Biochemist: The target is a bacterial chemotaxis phosphatase CheX-like domain-containing protein: MLENLKAATFEVLETMFFLFPETLEGVAGLFHGPGVRAWVPIQGPKGLRVGLTVPLKMAQEMGANFLGISTDQLSQEKMEDVLKEAANMVAGAFLGREKASADFHLMPPQITILNLDEEKWEENGNHVLFAVDDYGMEVFLEKNGNS

The starting nanobody, numbered sequentially along its chain, is: QVQLVESGGGLVQAGGSLRLSCAASGRTSYTYTMGWFRQAQGKEREFVATIFSFSGITYYTNSVKGRFTISRDDATNTVYLQMNSLKPEDTAIYYCAAVPPYQAGLRLDPRLVDYWGQGTQVTVSS

All structures and binding effects here are computed, not measured.

What is the predicted verdict on T31N/T33V/F52R: a help, a hindrance, or neither? In CDR1, Thr31 grazes target Asn88 and Thr33 has no stable contact; Phe52 in CDR2 rests on target Phe66 and Glu85.

Structural biologist: A help, so this becomes the working design. Arg52 keeps both contacts and adds a salt bridge to Glu85, Asn31 meets target Leu106, and Val33 stays unengaged. Binder Ser55 loses its backbone hydrogen bond to Glu85. Charge pairing plausibly contributes, but the replacements share the credit.

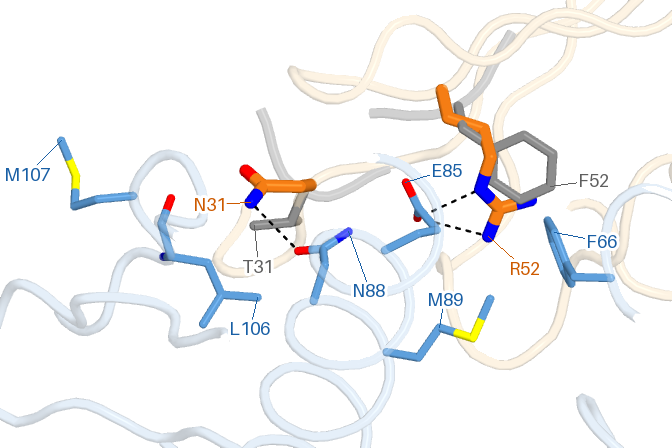
F52R and T31N near target Phe66, Glu85 and Leu106, with old side chains gray, new ones orange and target residues blue. Throughout, dashed lines are the polar contacts of just the one model drawn; the text goes by what most predictions agree on, which may be fewer bonds.

Biochemist: Would R27N/N31M/G105M change predicted binding? Arg27 brushes target His105, Asn31 lies against target Leu106, and Gly105 in CDR3 skims target Met16 and Phe66.

Structural biologist: Yes, it is far weaker. No reliable pose emerges, so contacts cannot identify a culprit.

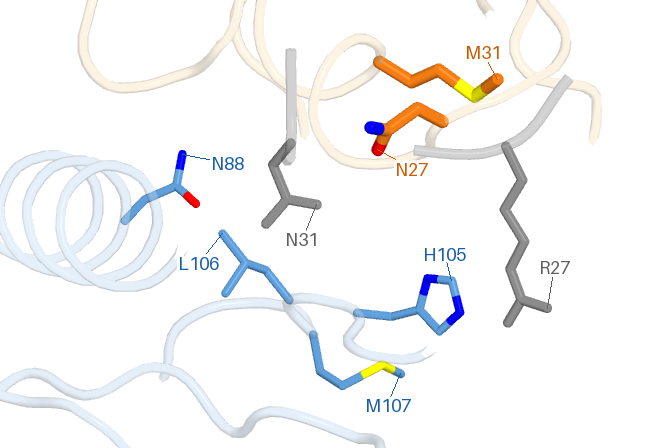
N31M and R27N overlaid on the earlier pose, near target Asn88, His105 and Leu106.

Biochemist: Does I57N enhance computed affinity? Ile57 in CDR2 sits against target Asp81 and Val82.

Structural biologist: No, it is greatly diminished. Asn57 hydrogen-bonds to the backbone of target Phe66, but the pose shifts, breaking binder Ser55's hydrogen bond to Glu85 and binder Phe54's contact with Pro108. A hydrophobic side chain probably seats this loop better.

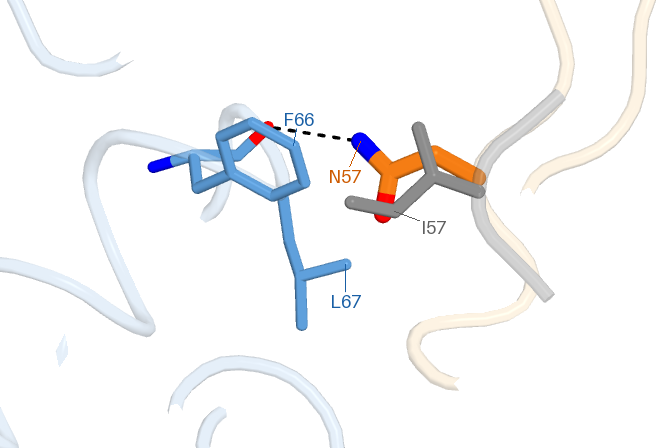
I57N near target Phe66 and Leu67, with the old binder overlaid on the new pose.

Biochemist: Say whether T28F/F54L/S55N is expected to hurt or help. Thr28 has no lasting contact, Phe54 lies on target Met107, Pro108 and Pro109, and Ser55 hydrogen-bonds to target Glu85.

Structural biologist: It hurts badly, leaving no trustworthy pose. Losing a broad ring against the prolines may matter, though no replacement is isolated.

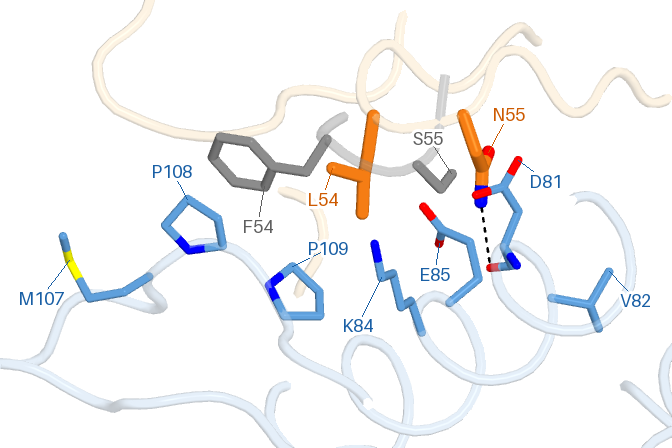
F54L and S55N near target Glu85, Met107, Pro108 and Pro109.

Biochemist: Evaluate the modelled effect of P101N. Pro101 in CDR3 only grazes target Glu85, Asn88 and Met89.

Structural biologist: Affinity increases, and we keep it. Asn101 hydrogen-bonds to both the backbone and side chain of Asn88. An amide can donate hydrogen bonds where proline cannot, which likely explains the gain.

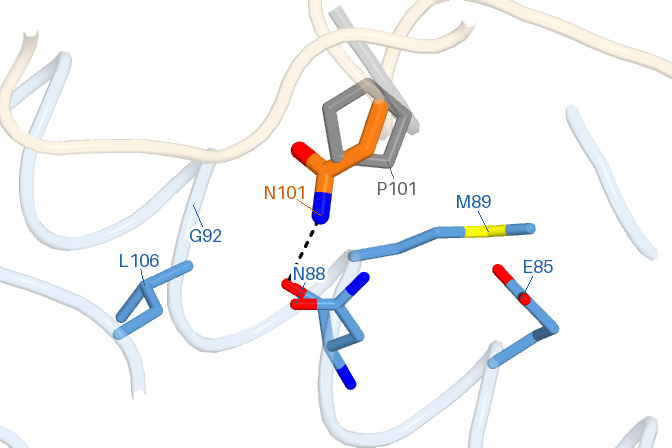
P101N near target Glu85, Asn88 and Met89.

Biochemist: How does R52Y affect the computed favourability of binding? Arg52 contacts target Phe66 and forms the salt bridge with Glu85.

Structural biologist: It goes down, so arginine stays. Tyr52 touches both residues but cannot pair charges. Together with the original phenylalanine, this suggests that a positive side chain suits Glu85 better than a neutral ring.

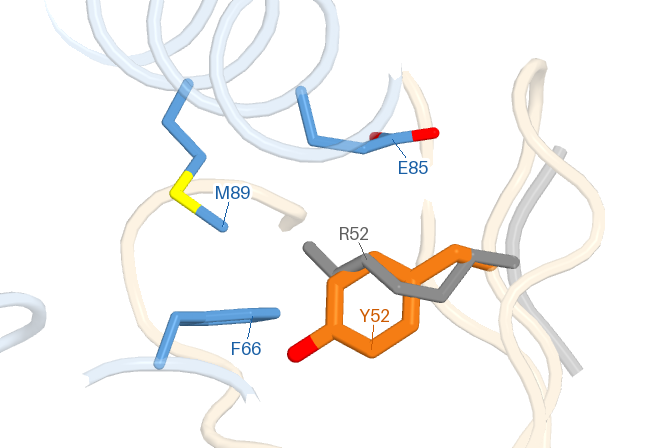
R52Y beside target Phe66, Glu85 and Met89.

Biochemist: What is your verdict on A104L/L106R in CDR3? Ala104 just reaches target Met16, Phe66 and Met89, while binder Leu106 leans on target Phe66 and Leu67.

Structural biologist: A predicted help, and both are carried forward. Leu104 nestles against target Glu11, Val12, Thr15, Met16 and Met89, while Arg106 finds no steady partner. The pose shifts, bringing new hydrogen bonds from binder Arg27 to Gln43 and from binder Tyr30's backbone to Asn88. Either the filled, largely hydrophobic patch or the repositioning could be responsible.

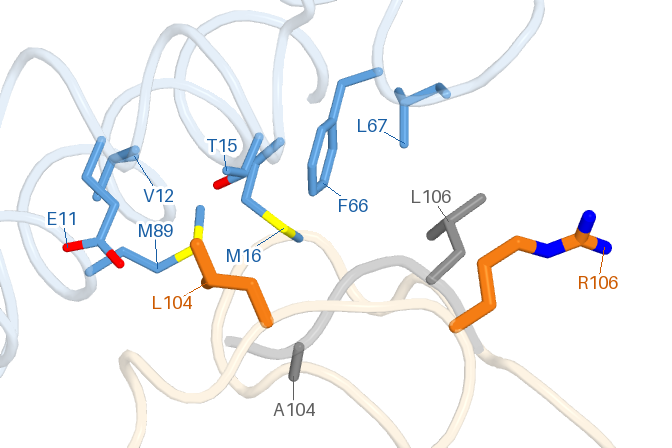
A104L and L106R near target Val12, Met16, Phe66, Leu67 and Met89.

Biochemist: Would Y30G/L104A bind any differently? Tyr30 covers target Met107 and Pro108, with backbone hydrogen bonds to target Asn88 and Leu106. Leu104 occupies the patch around Met16.

Structural biologist: Essentially no differently in the prediction, so the working design stands. Gly30 keeps both hydrogen bonds, while Ala104 hardly reaches Met16 and Met89. Binder Arg52 and Phe54 pick up contacts with Phe66 and Met107, respectively, perhaps compensating. Neither large side chain appears indispensable.

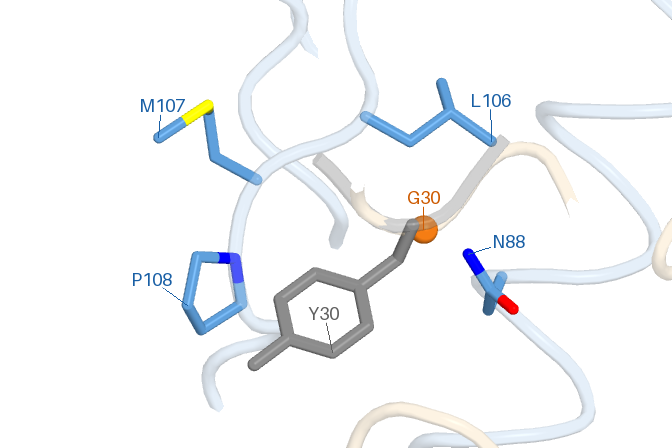
Y30G near target Asn88, Leu106, Met107 and Pro108.

Biochemist: Does R52V/F54K/Y102A show enhanced affinity? Arg52 now rests on target Glu85 and Met89, Phe54 on Lys84, Glu85, Asn88, Pro108 and Pro109, and Tyr102 on Gly92, Ala93 and Gly96.

Structural biologist: No, predicted affinity is sharply diminished, with no credible pose. Removing both rings and the arginine probably strips too much contact surface, and Lys54 would put a positive charge near target Lys84.

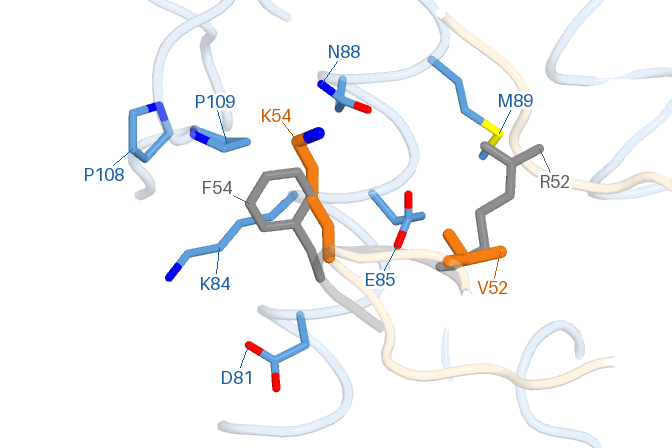
F54K and R52V overlaid on the earlier pose, near target Lys84, Glu85 and Pro108.

Biochemist: Say whether N31I hurts or helps. Asn31 touches target Leu106 and hydrogen-bonds to its backbone and that of target Phe104.

Structural biologist: It hurts predicted binding severely. Ile31 holds no contact, and the hydrogen bonds from binder Arg27 to Gln43 and binder Asn101 to Asn88 also disappear. The target's exposed backbone apparently needs a polar partner.

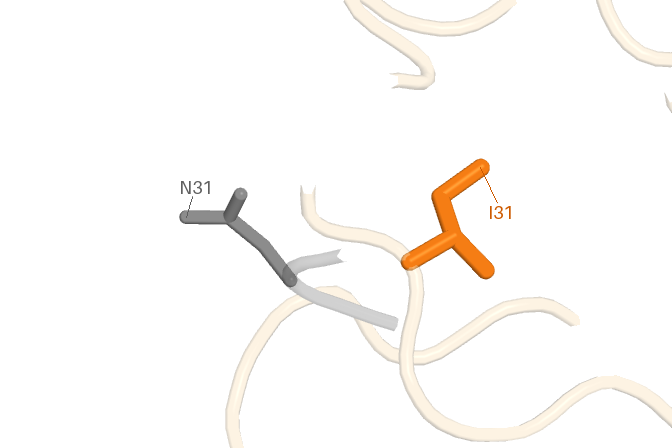
N31I with the old binder overlaid on the new pose, and no target residue close enough to draw.

Biochemist: Evaluate S55K/G105W. Ser55 fits against target Phe66, Val82 and Glu85, hydrogen-bonding to Glu85 through both backbone and side chain. Gly105 brushes target Met16.

Structural biologist: Computed affinity decreases steeply. Lys55 touches target Asp81 and forms a salt bridge with Glu77, while Trp105 finds no partner. The Glu85 bonds from binder positions 53 and 55 vanish, and Phe54 leaves Asn88 and Pro108. Either bulky replacement could be dislodging CDR2, and the new salt bridge does not make up for it.

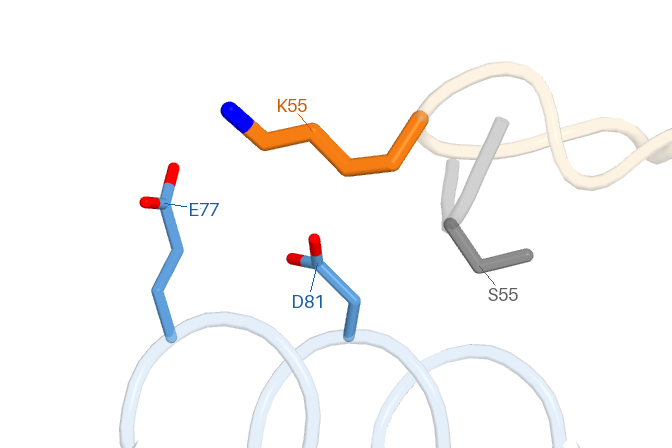
S55K near target Glu77 and Asp81, with the old binder overlaid on the new pose.

Biochemist: How does S29F/R52M/Y102Q affect the favourability of binding? Ser29 touches target His105, Arg52 meets Glu85 and Met89, and Tyr102 covers Gly92, Ala93 and Gly96.

Structural biologist: It goes far down in the prediction, and no dependable pose remains. Glycines and alanine leave a flat helical surface that should suit a ring better than glutamine, but any of these replacements could be to blame.

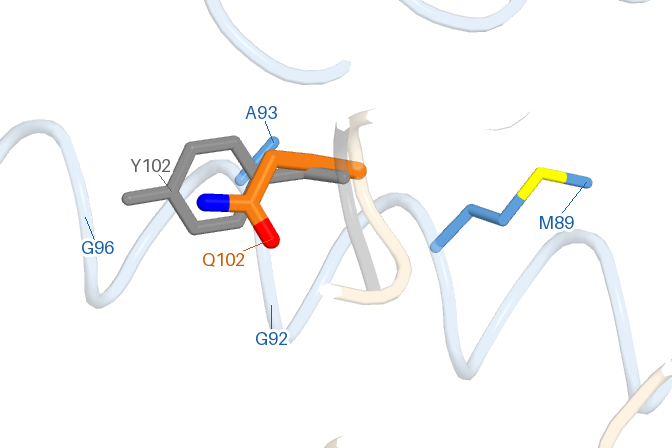
Y102Q near target Met89, Gly92, Ala93 and Gly96.

Biochemist: Is S29L/L104Y a help, a hindrance, or neither? Ser29 sits against target His105, and Leu104 against Glu11, Val12, Thr15, Met16 and Met89.

Structural biologist: A large predicted hindrance. Leu29 loses contact, Tyr104 only skims Met16, and binder Tyr30 and Asn31 lose their hydrogen bonds to the target's Phe104–Leu106 backbone. Extra bulk at either site might unseat the binder.

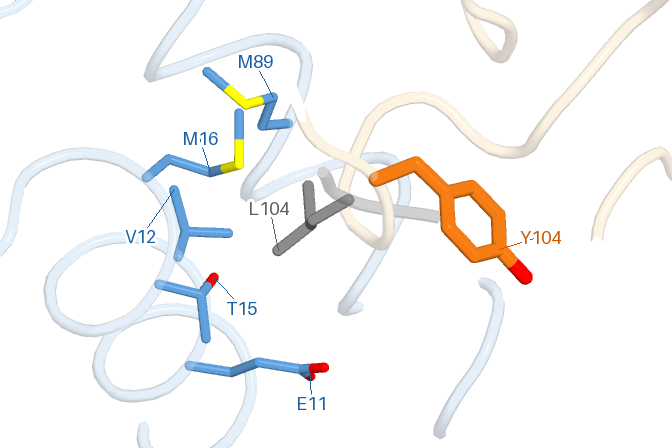
L104Y near target Val12, Thr15, Met16 and Met89.

Biochemist: Would F54D/S55H/N101M alter binding? Phe54 spans target Lys84 and the prolines, Phe54 and Ser55 hydrogen-bond to target Glu85, and Asn101 to target Asn88.

Structural biologist: Yes, it is modelled as far weaker, without a convincing pose. Aspartate brings negative charge near Glu85, and methionine cannot reproduce the amide's hydrogen bonds, but these explanations remain tentative.

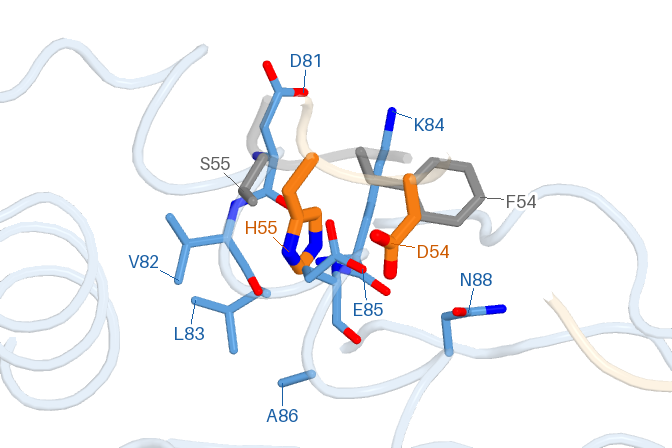
F54D and S55H overlaid on the earlier pose, near target Lys84, Glu85 and Asn88.

Biochemist: Does S29I enhance affinity? Ser29 in CDR1 lies against target His105.

Structural biologist: No, predicted affinity is greatly diminished. Ile29 makes no stable contact, binder Arg27 loses Gln43 and His105, and binder Tyr30 loses its bond to Asn88. This position probably needs a small or polar residue, which also fits the leucine and phenylalanine variants.

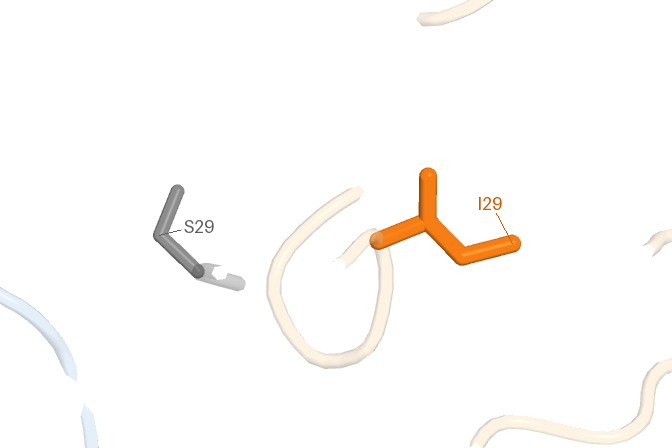
S29I with the old binder overlaid on the new pose, and no target residue near enough to draw.

Biochemist: Which candidate is best overall?

Structural biologist: The working design carrying T31N/T33V/F52R/P101N/A104L/L106R. It has a confidently modelled interface and is predicted to bind far better than the start: QVQLVESGGGLVQAGGSLRLSCAASGRTSYNYVMGWFRQAQGKEREFVATIRSFSGITYYTNSVKGRFTISRDDATNTVYLQMNSLKPEDTAIYYCAAVPNYQLGRRLDPRLVDYWGQGTQVTVSS

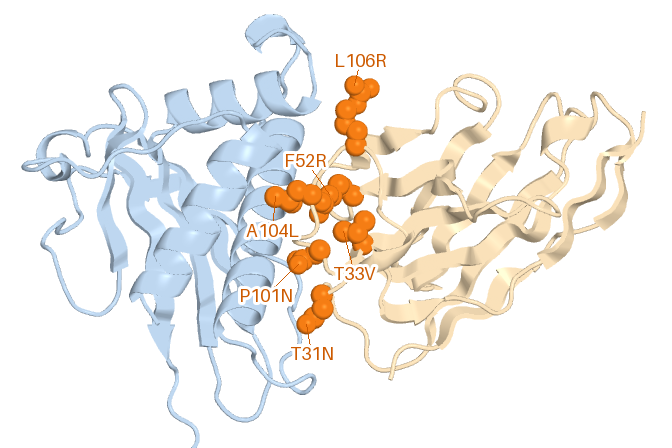
The final complex, with the target pale blue, the binder pale orange and side chains that differ from the start as orange spheres.

Biochemist: What does this target want from a binder?

Structural biologist: The predictions favor precisely placed polar groups: Asn31 against the target's Phe104–Leu106 backbone, Asn101 at target Asn88, and Ser55 with the CDR2 backbone at target Glu85. Arginine suits binder position 52, although its salt bridge is absent from the final pose.

Around these, they favor a small Ser29 and a hydrophobic Ile57. Binder Phe54 on the prolines and Tyr102 on the flat helix look worth keeping, though neither was replaced alone. Leu104 fits the Met16 patch but, like Tyr30's ring, appears negotiable. The predictions argue against bulky hydrophobic residues at binder positions 29 and 31, a neutral ring at 52, asparagine at 57, and trading the Glu85 hydrogen bonds for a salt bridge elsewhere.